# Mutating a nanobody against a BLUF domain protein

How does a binder grip a surface that is both oily and acidic? This site, on a BLUF domain-containing protein from Nitrosomonadales, mixes aromatic rings and other nonpolar side chains with carboxylates and exposed backbone. A partner has to cover the greasy parts without stranding polar groups away from water.

Target sequence: MPNVYQLIYLSRLAETSSPACVAEIVRAARQRNLAFHINSLLVFDGWRFCQTLEGEYAVVCDLADRIRRDERHTGFRVLHQAESSAENLFGRSSPDYALSYDDSLGDLEAVRGPETLVLLSGLLPRLDREPARPDL

Starting nanobody: QVQLVESGGGLVQAGGSLRLSCAASGSIILIYRQGWYRQAPGKQRELVAAIVLPINTKYADSVKGRFTLSRDNAKNTVYLQMNSLKPEDTAVYYCNVSGPHYYWGQGTQVTVSS

Co-folded model of the target and the binder:
Amino acid sequence: MPNVYQLIYLSRLAETSSPACVAEIVRAARQRNLAFHINSLLVFDGWRFCQTLEGEYAVVCDLADRIRRDERHTGFRVLHQAESSAENLFGRSSPDYALSYDDSLGDLEAVRGPETLVLLSGLLPRLDREPARPDL
Amino acid sequence: QVQLVESGGGLVQAGGSLRLSCAASGSIILIYRQGWYRQAPGKQRELVAAIVLPINTKYADSVKGRFTLSRDNAKNTVYLQMNSLKPEDTAVYYCNVSGPHYYWGQGTQVTVSS
């Protein structure tokens, strides 16, 4: 089974953007994931984003660069990237979108590398993974 | 500078109601998440109810059906209507607003006697 490349980043909603833009971000991610065979988990806490991107190396790297340039967020910072086994993956073929109702995403601001995986795994049980979605 | 003013706490008998309010005042602020958290003596602070704008609201399981969160966007104010109060609801209730900056209120005591 081919290894999957995993990239995890943290960013913040741009002050010039509205939280309402998250609906469009989720919609675009759904189309993107289908077209490019990407699994993703996007977590939003009201102003921070944390996203996992999982798929083929060149596709993930190109996508991460396009995401970095998106003006709807700032402070894009890669927390972790590596080839990964299936047991360490967080995403799905459709975007998995989750909300955090506390400040736990802030704990990710102080970490890099494999510790990112431990922290993200630990906060998953507190996420709302079936939030009301502003669908098409 | 932003200040959060919490009000509406107090002493109430079990089965009673209270309405908490949290008004944000001061400079223009961007608010993306706003809600209520509580801490009982010897326990960790826990979510009670919060809104992630524009529409997502979450309640702690222990308060669903009894507490209602509402927001007046024009006043940057959230309200927590607490009905059918139980002694285990006794805690200090903190308002939190979050966006590019974090603000916590000073806390308001809610005491529910049996």

All structures and outcomes here were computed, so every statement about binding is a prediction from a modeled interface. Residues are numbered sequentially along each chain, not by an antibody scheme. Each step mutated the running best, initially the starting nanobody.

Step 1. P54I+P100H replaced CDR2's Pro54, which lay against target Pro19 and Ala20, and CDR3's Pro100, which grazed target Glu15 and Trp47. The prediction was that binding went down. No reliable binding pose emerged, leaving no new contacts to inspect. Prolines restrain loops, so losing both may have loosened the binding surface.

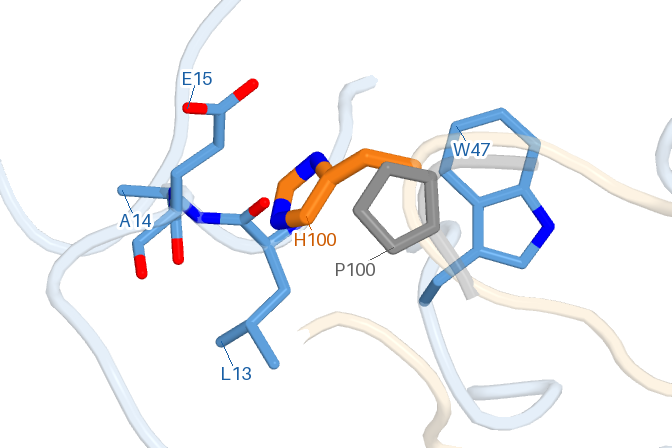
P100H near target Glu15 and Trp47, with the old side chain gray, the new one orange and target residues blue. These views use one predicted model apiece and draw its polar contacts as dashes; a bond that most other predictions lack is treated as absent in the text.

Step 2. R33Y+G99V changed CDR1's Arg33, which formed salt bridges with target Asp45 and Asp103, and CDR3's Gly99, whose backbone hydrogen-bonded to target Trp47. The running best was predicted to remain the better binder. The mutant could not be placed with confidence. Tyrosine cannot offset acidic charges, and valine may have crowded the glycine's site.

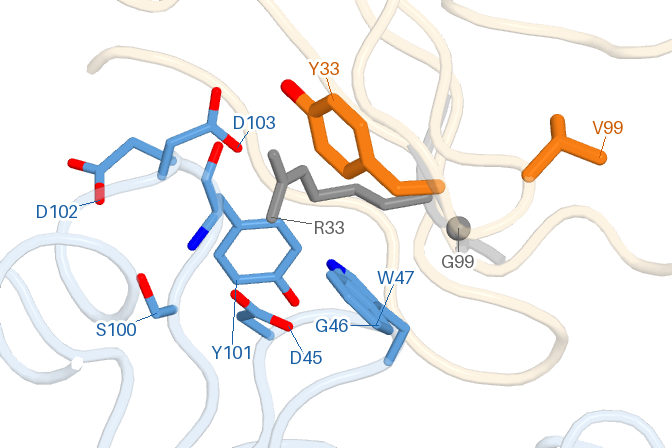
R33Y+G99V overlaid on the earlier pose, near target Asp45, Trp47 and Asp103.

Step 3. Y32W+L53R altered CDR1's Tyr32, nestled among target Leu13, Pro19, Gly46 and Trp47, and CDR2's Leu53, which rested on target Pro19. The mutant was expected to bind less avidly than the running best. Its pose was uncertain, but a larger ring or a new charge could each have disturbed this nonpolar patch.

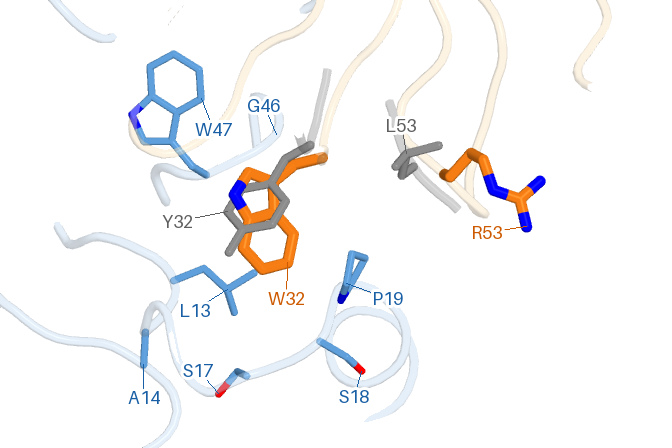
Y32W+L53R near target Leu13, Pro19 and Trp47.

Step 4. G99M+Y102E replaced Gly99, beside target Trp47, and CDR3's Tyr102, which hydrogen-bonded to target Arg48 and leaned on target Asp103. For modeled binding, the pair was harmful, and no trustworthy pose resulted. Glutamate might suit the arginine, but it could also repel the neighboring aspartate.

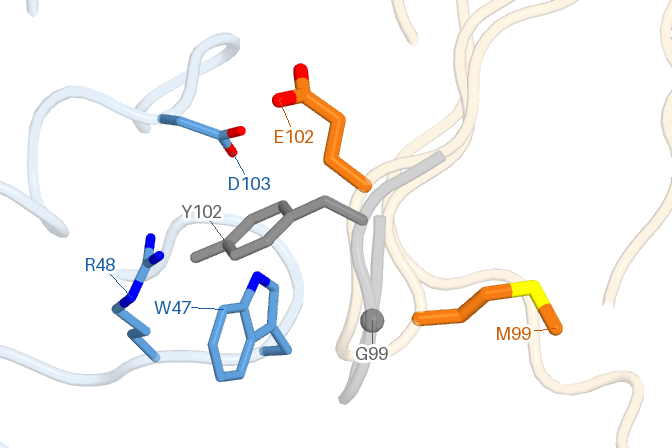
G99M+Y102E near target Trp47, Arg48 and Asp103.

Step 5. R33A+G99L changed Arg33, whose contacts included hydrogen bonds to the backbone of target Asp45 and Asp102, and Gly99, the partner of target Trp47. The binder was predicted to bind worse and had no dependable pose. Alanine lacks arginine's reach and charge, though leucine's bulk could equally have been responsible.

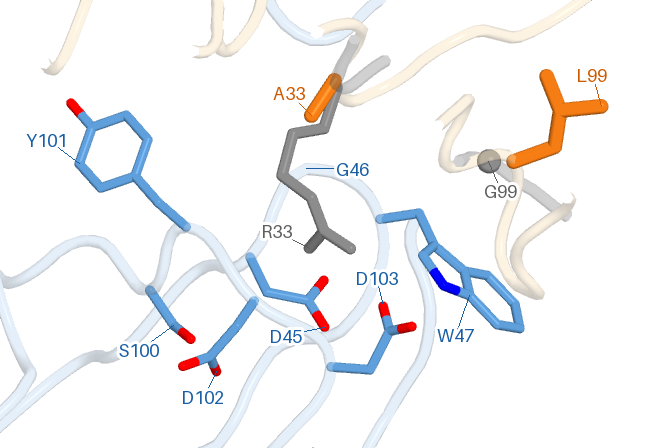
R33A+G99L overlaid on the earlier pose, near target Asp45, Trp47 and Asp102.

Step 6. Y32E+N56F replaced Tyr32, on the patch around target Trp47, and CDR2's Asn56, which touched target Leu99 and hydrogen-bonded to the backbone of target Ala132. Computed binding fell, and the complex was left unresolved. Glutamate probably suited the nonpolar patch poorly, while phenylalanine's side chain could not supply that hydrogen bond.

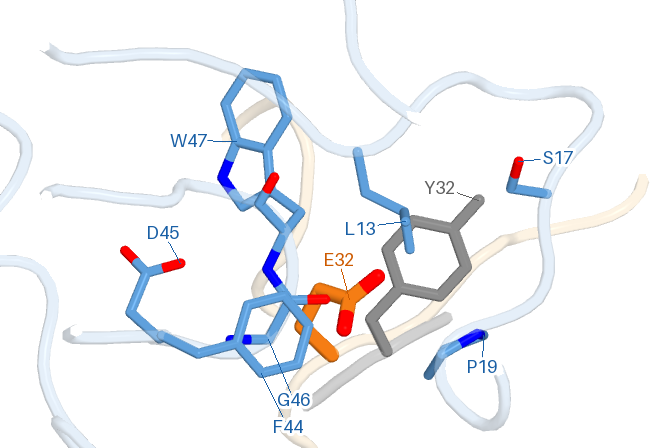
Y32E overlaid on the earlier pose, near target Leu13, Pro19 and Trp47.

Step 7. R33F+P100A changed Arg33, which also lay along target Tyr101 and Asp102, and Pro100, at the edge of target Trp47. The running best kept its predicted lead, with no convincing pose for the mutant. Like tyrosine and alanine, phenylalanine removed a positive charge facing acidic residues, a plausible common cause.

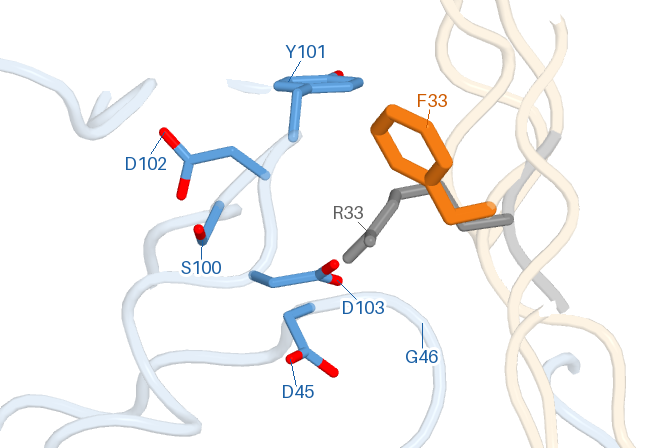
R33F overlaid on the earlier pose, near target Asp45, Tyr101, Asp102 and Asp103.

Step 8. I55S+P100V altered two peripheral residues: CDR2's Ile55, which brushed target Ala132, and Pro100, which brushed target Glu15 and Trp47. The mutant was predicted to bind less avidly, and its placement was unreliable. Such faint original contacts did not explain the loss.

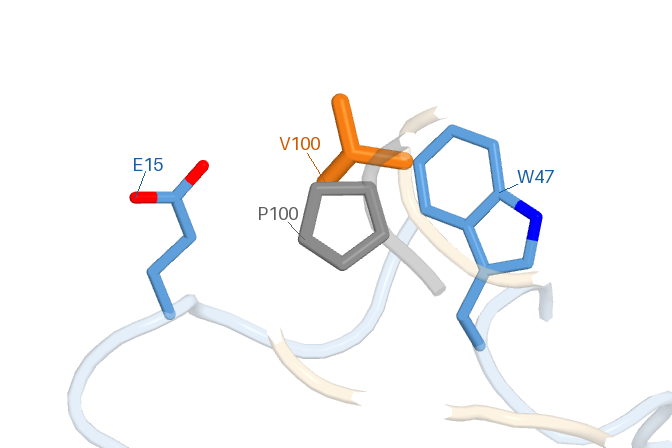
P100V overlaid on the earlier pose, near target Glu15 and Trp47.

Step 9. S98R+P100I changed CDR3's Ser98, in marginal contact with target Trp47 and Asp103, and Pro100, just reaching target Glu15 and Trp47. The pair was harmful to predicted binding and yielded no credible pose. Arginine might have paired with the aspartate, but the short loop perhaps lacked room for the added bulk.

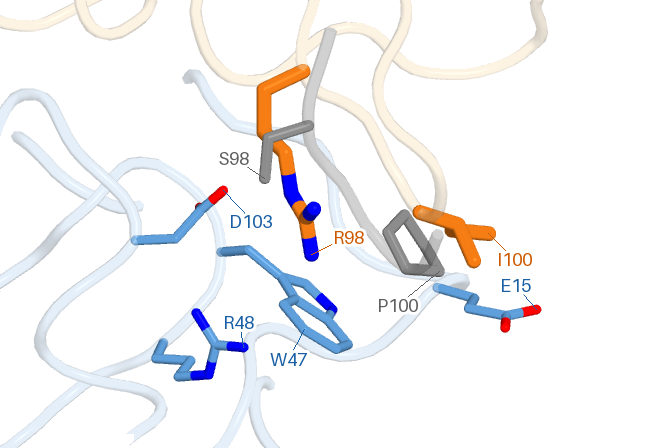
S98R+P100I near target Glu15, Trp47 and Asp103.

Step 10. N56V+Y102D replaced Asn56, bonded to the backbone of target Ala132, and Tyr102, which met target Arg48 and Asp103. The binder was expected to bind worse, and its position remained unsettled. Valine offers no side-chain hydrogen bond, and aspartate may have faced an unwelcome like charge.

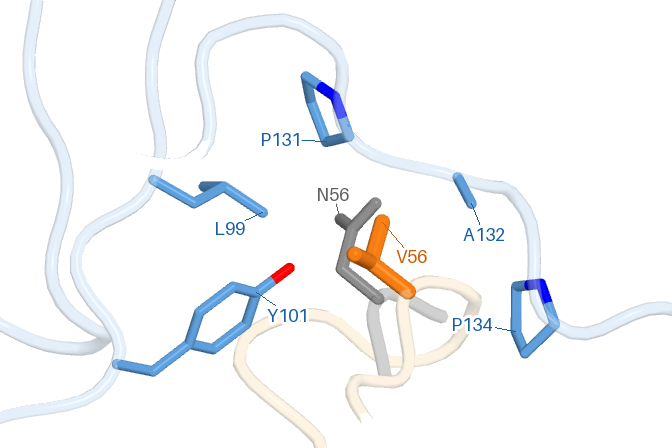
N56V near target Leu99, Tyr101 and Ala132.

Step 11. Y32F+G99L removed the hydroxyl of Tyr32 and added a side chain at Gly99, both in contact with target Trp47. Predicted binding dropped, with no reliable complex. The first mutation is conservative, so suspicion fell on the leucine, although neither was tested alone.

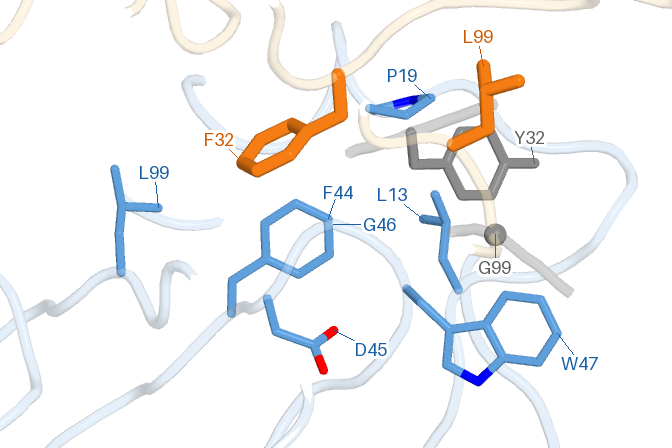
Y32F+G99L near target Leu13, Pro19 and Trp47.

Step 12. V52D+Y102N changed CDR2's Val52, tucked against target Phe44, Leu99 and Tyr101, and Tyr102, beside target Arg48 and Asp103. The model favored the running best and could not firmly place the mutant. Burying aspartate among nonpolar groups is usually costly. Asparagine, like the acids tried before it, also gave up the ring at binder position 102.

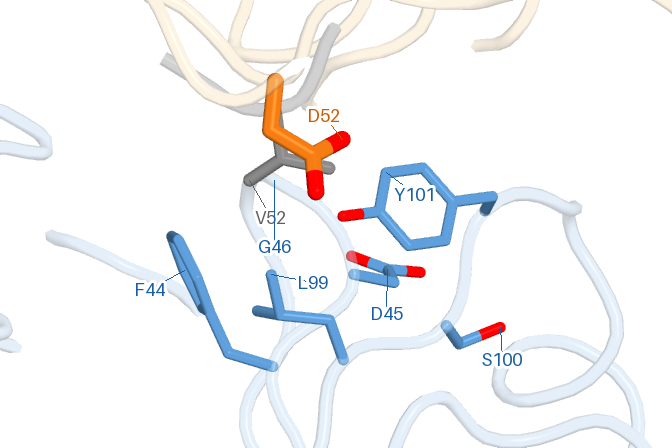
V52D overlaid on the earlier pose, near target Phe44, Leu99 and Tyr101.

Step 13. K58M+H101R replaced Lys58 at the end of CDR2, which lay on target Tyr101, and CDR3's His101, which had no lasting target contact. The mutant was predicted to bind more avidly and became the running best. Met58 stayed on target Tyr101, while the binder's Arg101 made no stable contact. Binder Leu47 and Ala50 now touched that tyrosine too, and its backbone gained a hydrogen bond from binder Arg33 while losing one from binder Tyr37. Uncharged methionine plausibly suited the ring better, though the two mutations were not separated.

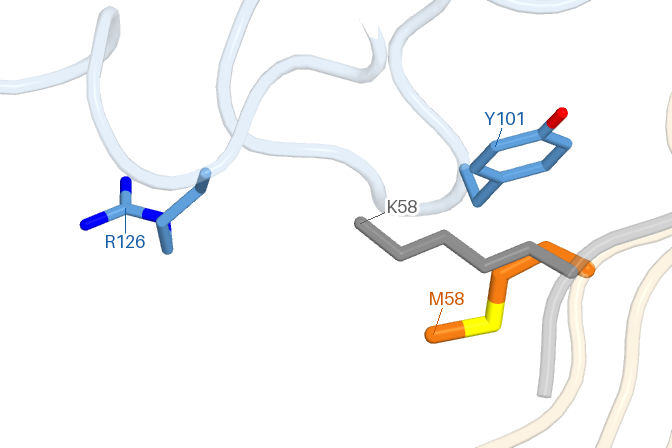
K58M near target Tyr101 and Arg126.

Step 14. I31T+P54E changed CDR1's Ile31 and CDR2's Pro54, both resting on target Pro19. For predicted binding, the pair was highly beneficial, and it was carried forward. Thr31 touched target Leu13, Ser18, Pro19 and Phe44 and hydrogen-bonded to the backbone of target Gly46, while Glu54 remained on target Pro19. Binder Ile29, Leu30 and Leu53 gained contacts with target Glu15, Pro19 and Val22, respectively. Binder Arg33 lost its bonds to target Asp45, and binder Leu47 left target Tyr101. A smaller, hydroxyl-bearing residue may have let CDR1 settle closer, but the glutamate could have contributed too.

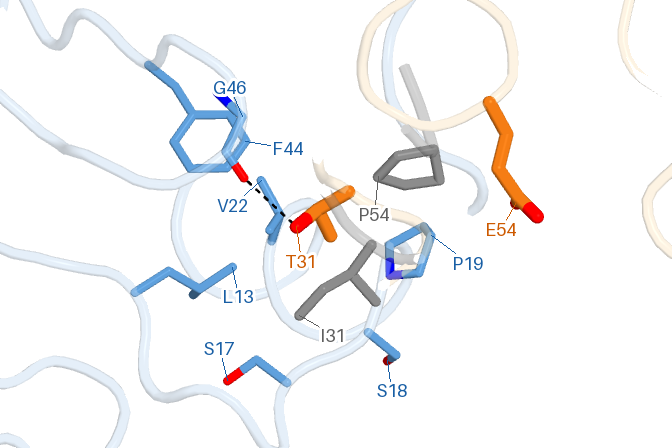
I31T+P54E near target Leu13, Pro19, Phe44 and Gly46.

Step 15. Y32F+G99H altered Tyr32, now leaning on target Trp47, and Gly99, now only skimming it. The binder was predicted to bind far worse, without a trustworthy pose. Every replacement for Gly99 had accompanied a loss, suggesting tight space or a backbone shape that needs glycine.

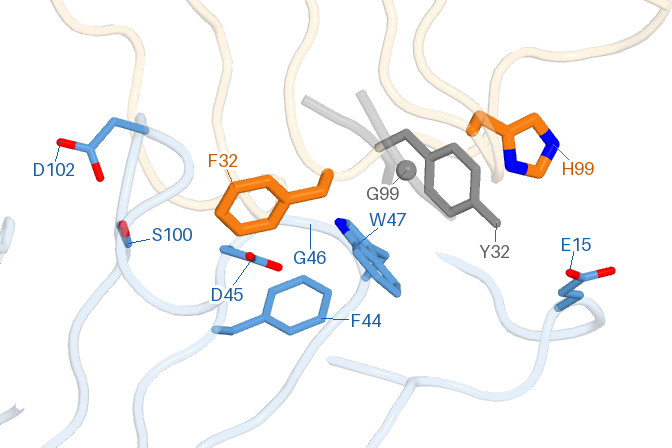
Y32F+G99H overlaid on the earlier pose, near target Asp45, Gly46 and Trp47.

Step 16. V52L+P100G replaced Val52, against target Phe44 and Tyr101, and Pro100, by then against target Arg12 and Trp47. Computed binding stayed about level, so the running best was retained. Leu52 touched target Asp45, Leu99 and Tyr101, while Gly100 only grazed target Trp47. Binder Arg33 regained its hydrogen bond to the backbone of target Asp45, and binder Ile55 and Asn56 met target Ala132 and Pro131, respectively. Gains and losses may have cancelled.

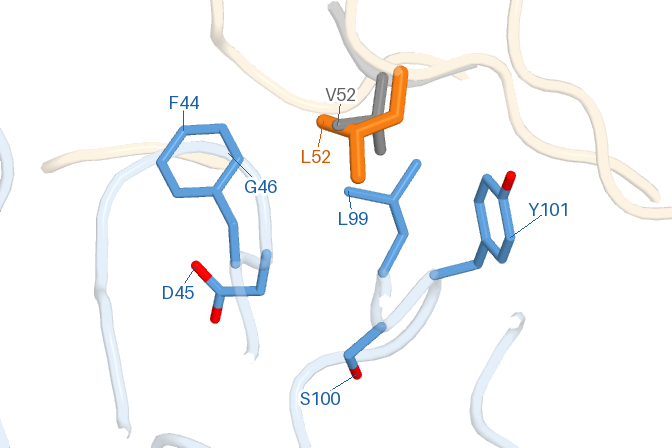
V52L near target Phe44, Asp45, Leu99 and Tyr101.

Step 17. N56M+M58L changed Asn56, which touched target Leu99 and Tyr101 and bonded to the backbone of target Ala132, and Met58, also on target Tyr101. The running best was predicted to be much the better binder. The mutant's pose was unresolved. Methionine, like phenylalanine and valine, lacks asparagine's amide, and branched leucine may have fitted the target's ring poorly.

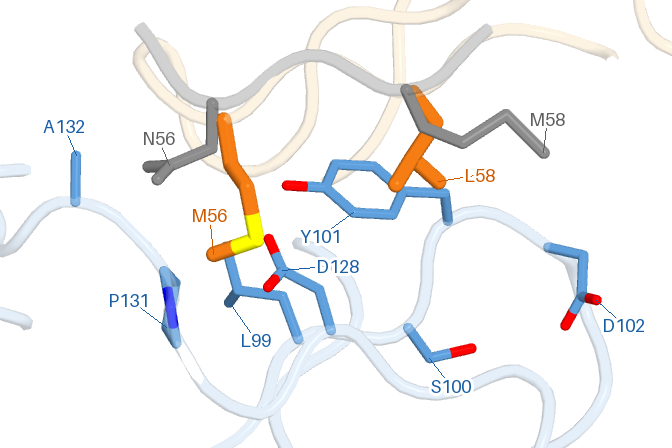
N56M+M58L overlaid on the earlier pose, near target Leu99, Tyr101 and Ala132.

The best design overall came from step 14 and carried I31T+P54E+K58M+H101R. It was predicted to bind far better than the start, although confidence in its interface was only moderate.

Final nanobody: QVQLVESGGGLVQAGGSLRLSCAASGSIILTYRQGWYRQAPGKQRELVAAIVLEINTMYADSVKGRFTLSRDNAKNTVYLQMNSLKPEDTAVYYCNVSGPRYYWGQGTQVTVSS

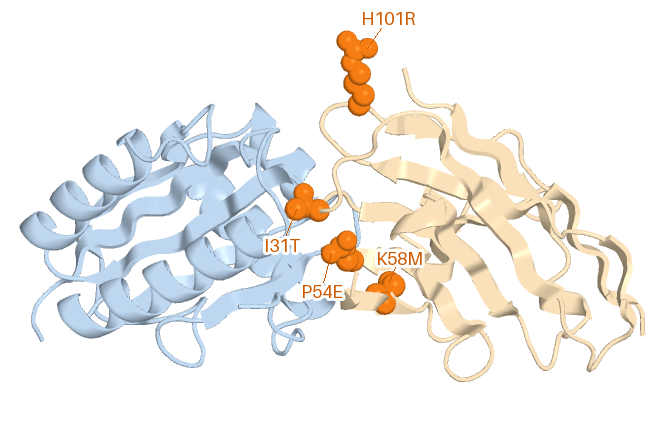
The final complex, with the target pale blue, the binder pale orange and side chains that differ from the start as orange spheres.

So what does this target want? Mutations came in pairs, so preferences at single positions remain inferences. The predictions favored a small hydrogen-bonding residue at binder position 31, reaching the backbone of target Gly46 amid nonpolar neighbors. Around target Tyr101, they favored nonpolar side chains at binder positions 52 and 58, as in Val52 and Met58. Leu53 covered target Val22 and Phe44, while position 54 accommodated glutamate beside target Pro19.

The predictions also favored keeping the binder's Tyr32 against target Trp47, Arg33 along the backbone of target Tyr101 and Asp102, Asn56 bonded to target Ala132, and Tyr102 beside target Asp103. They argued against any side chain at binder position 99, acids at 32, 52 or 102, and nonpolar replacements at 33 or 56. Binder position 100 fared acceptably only as proline or glycine.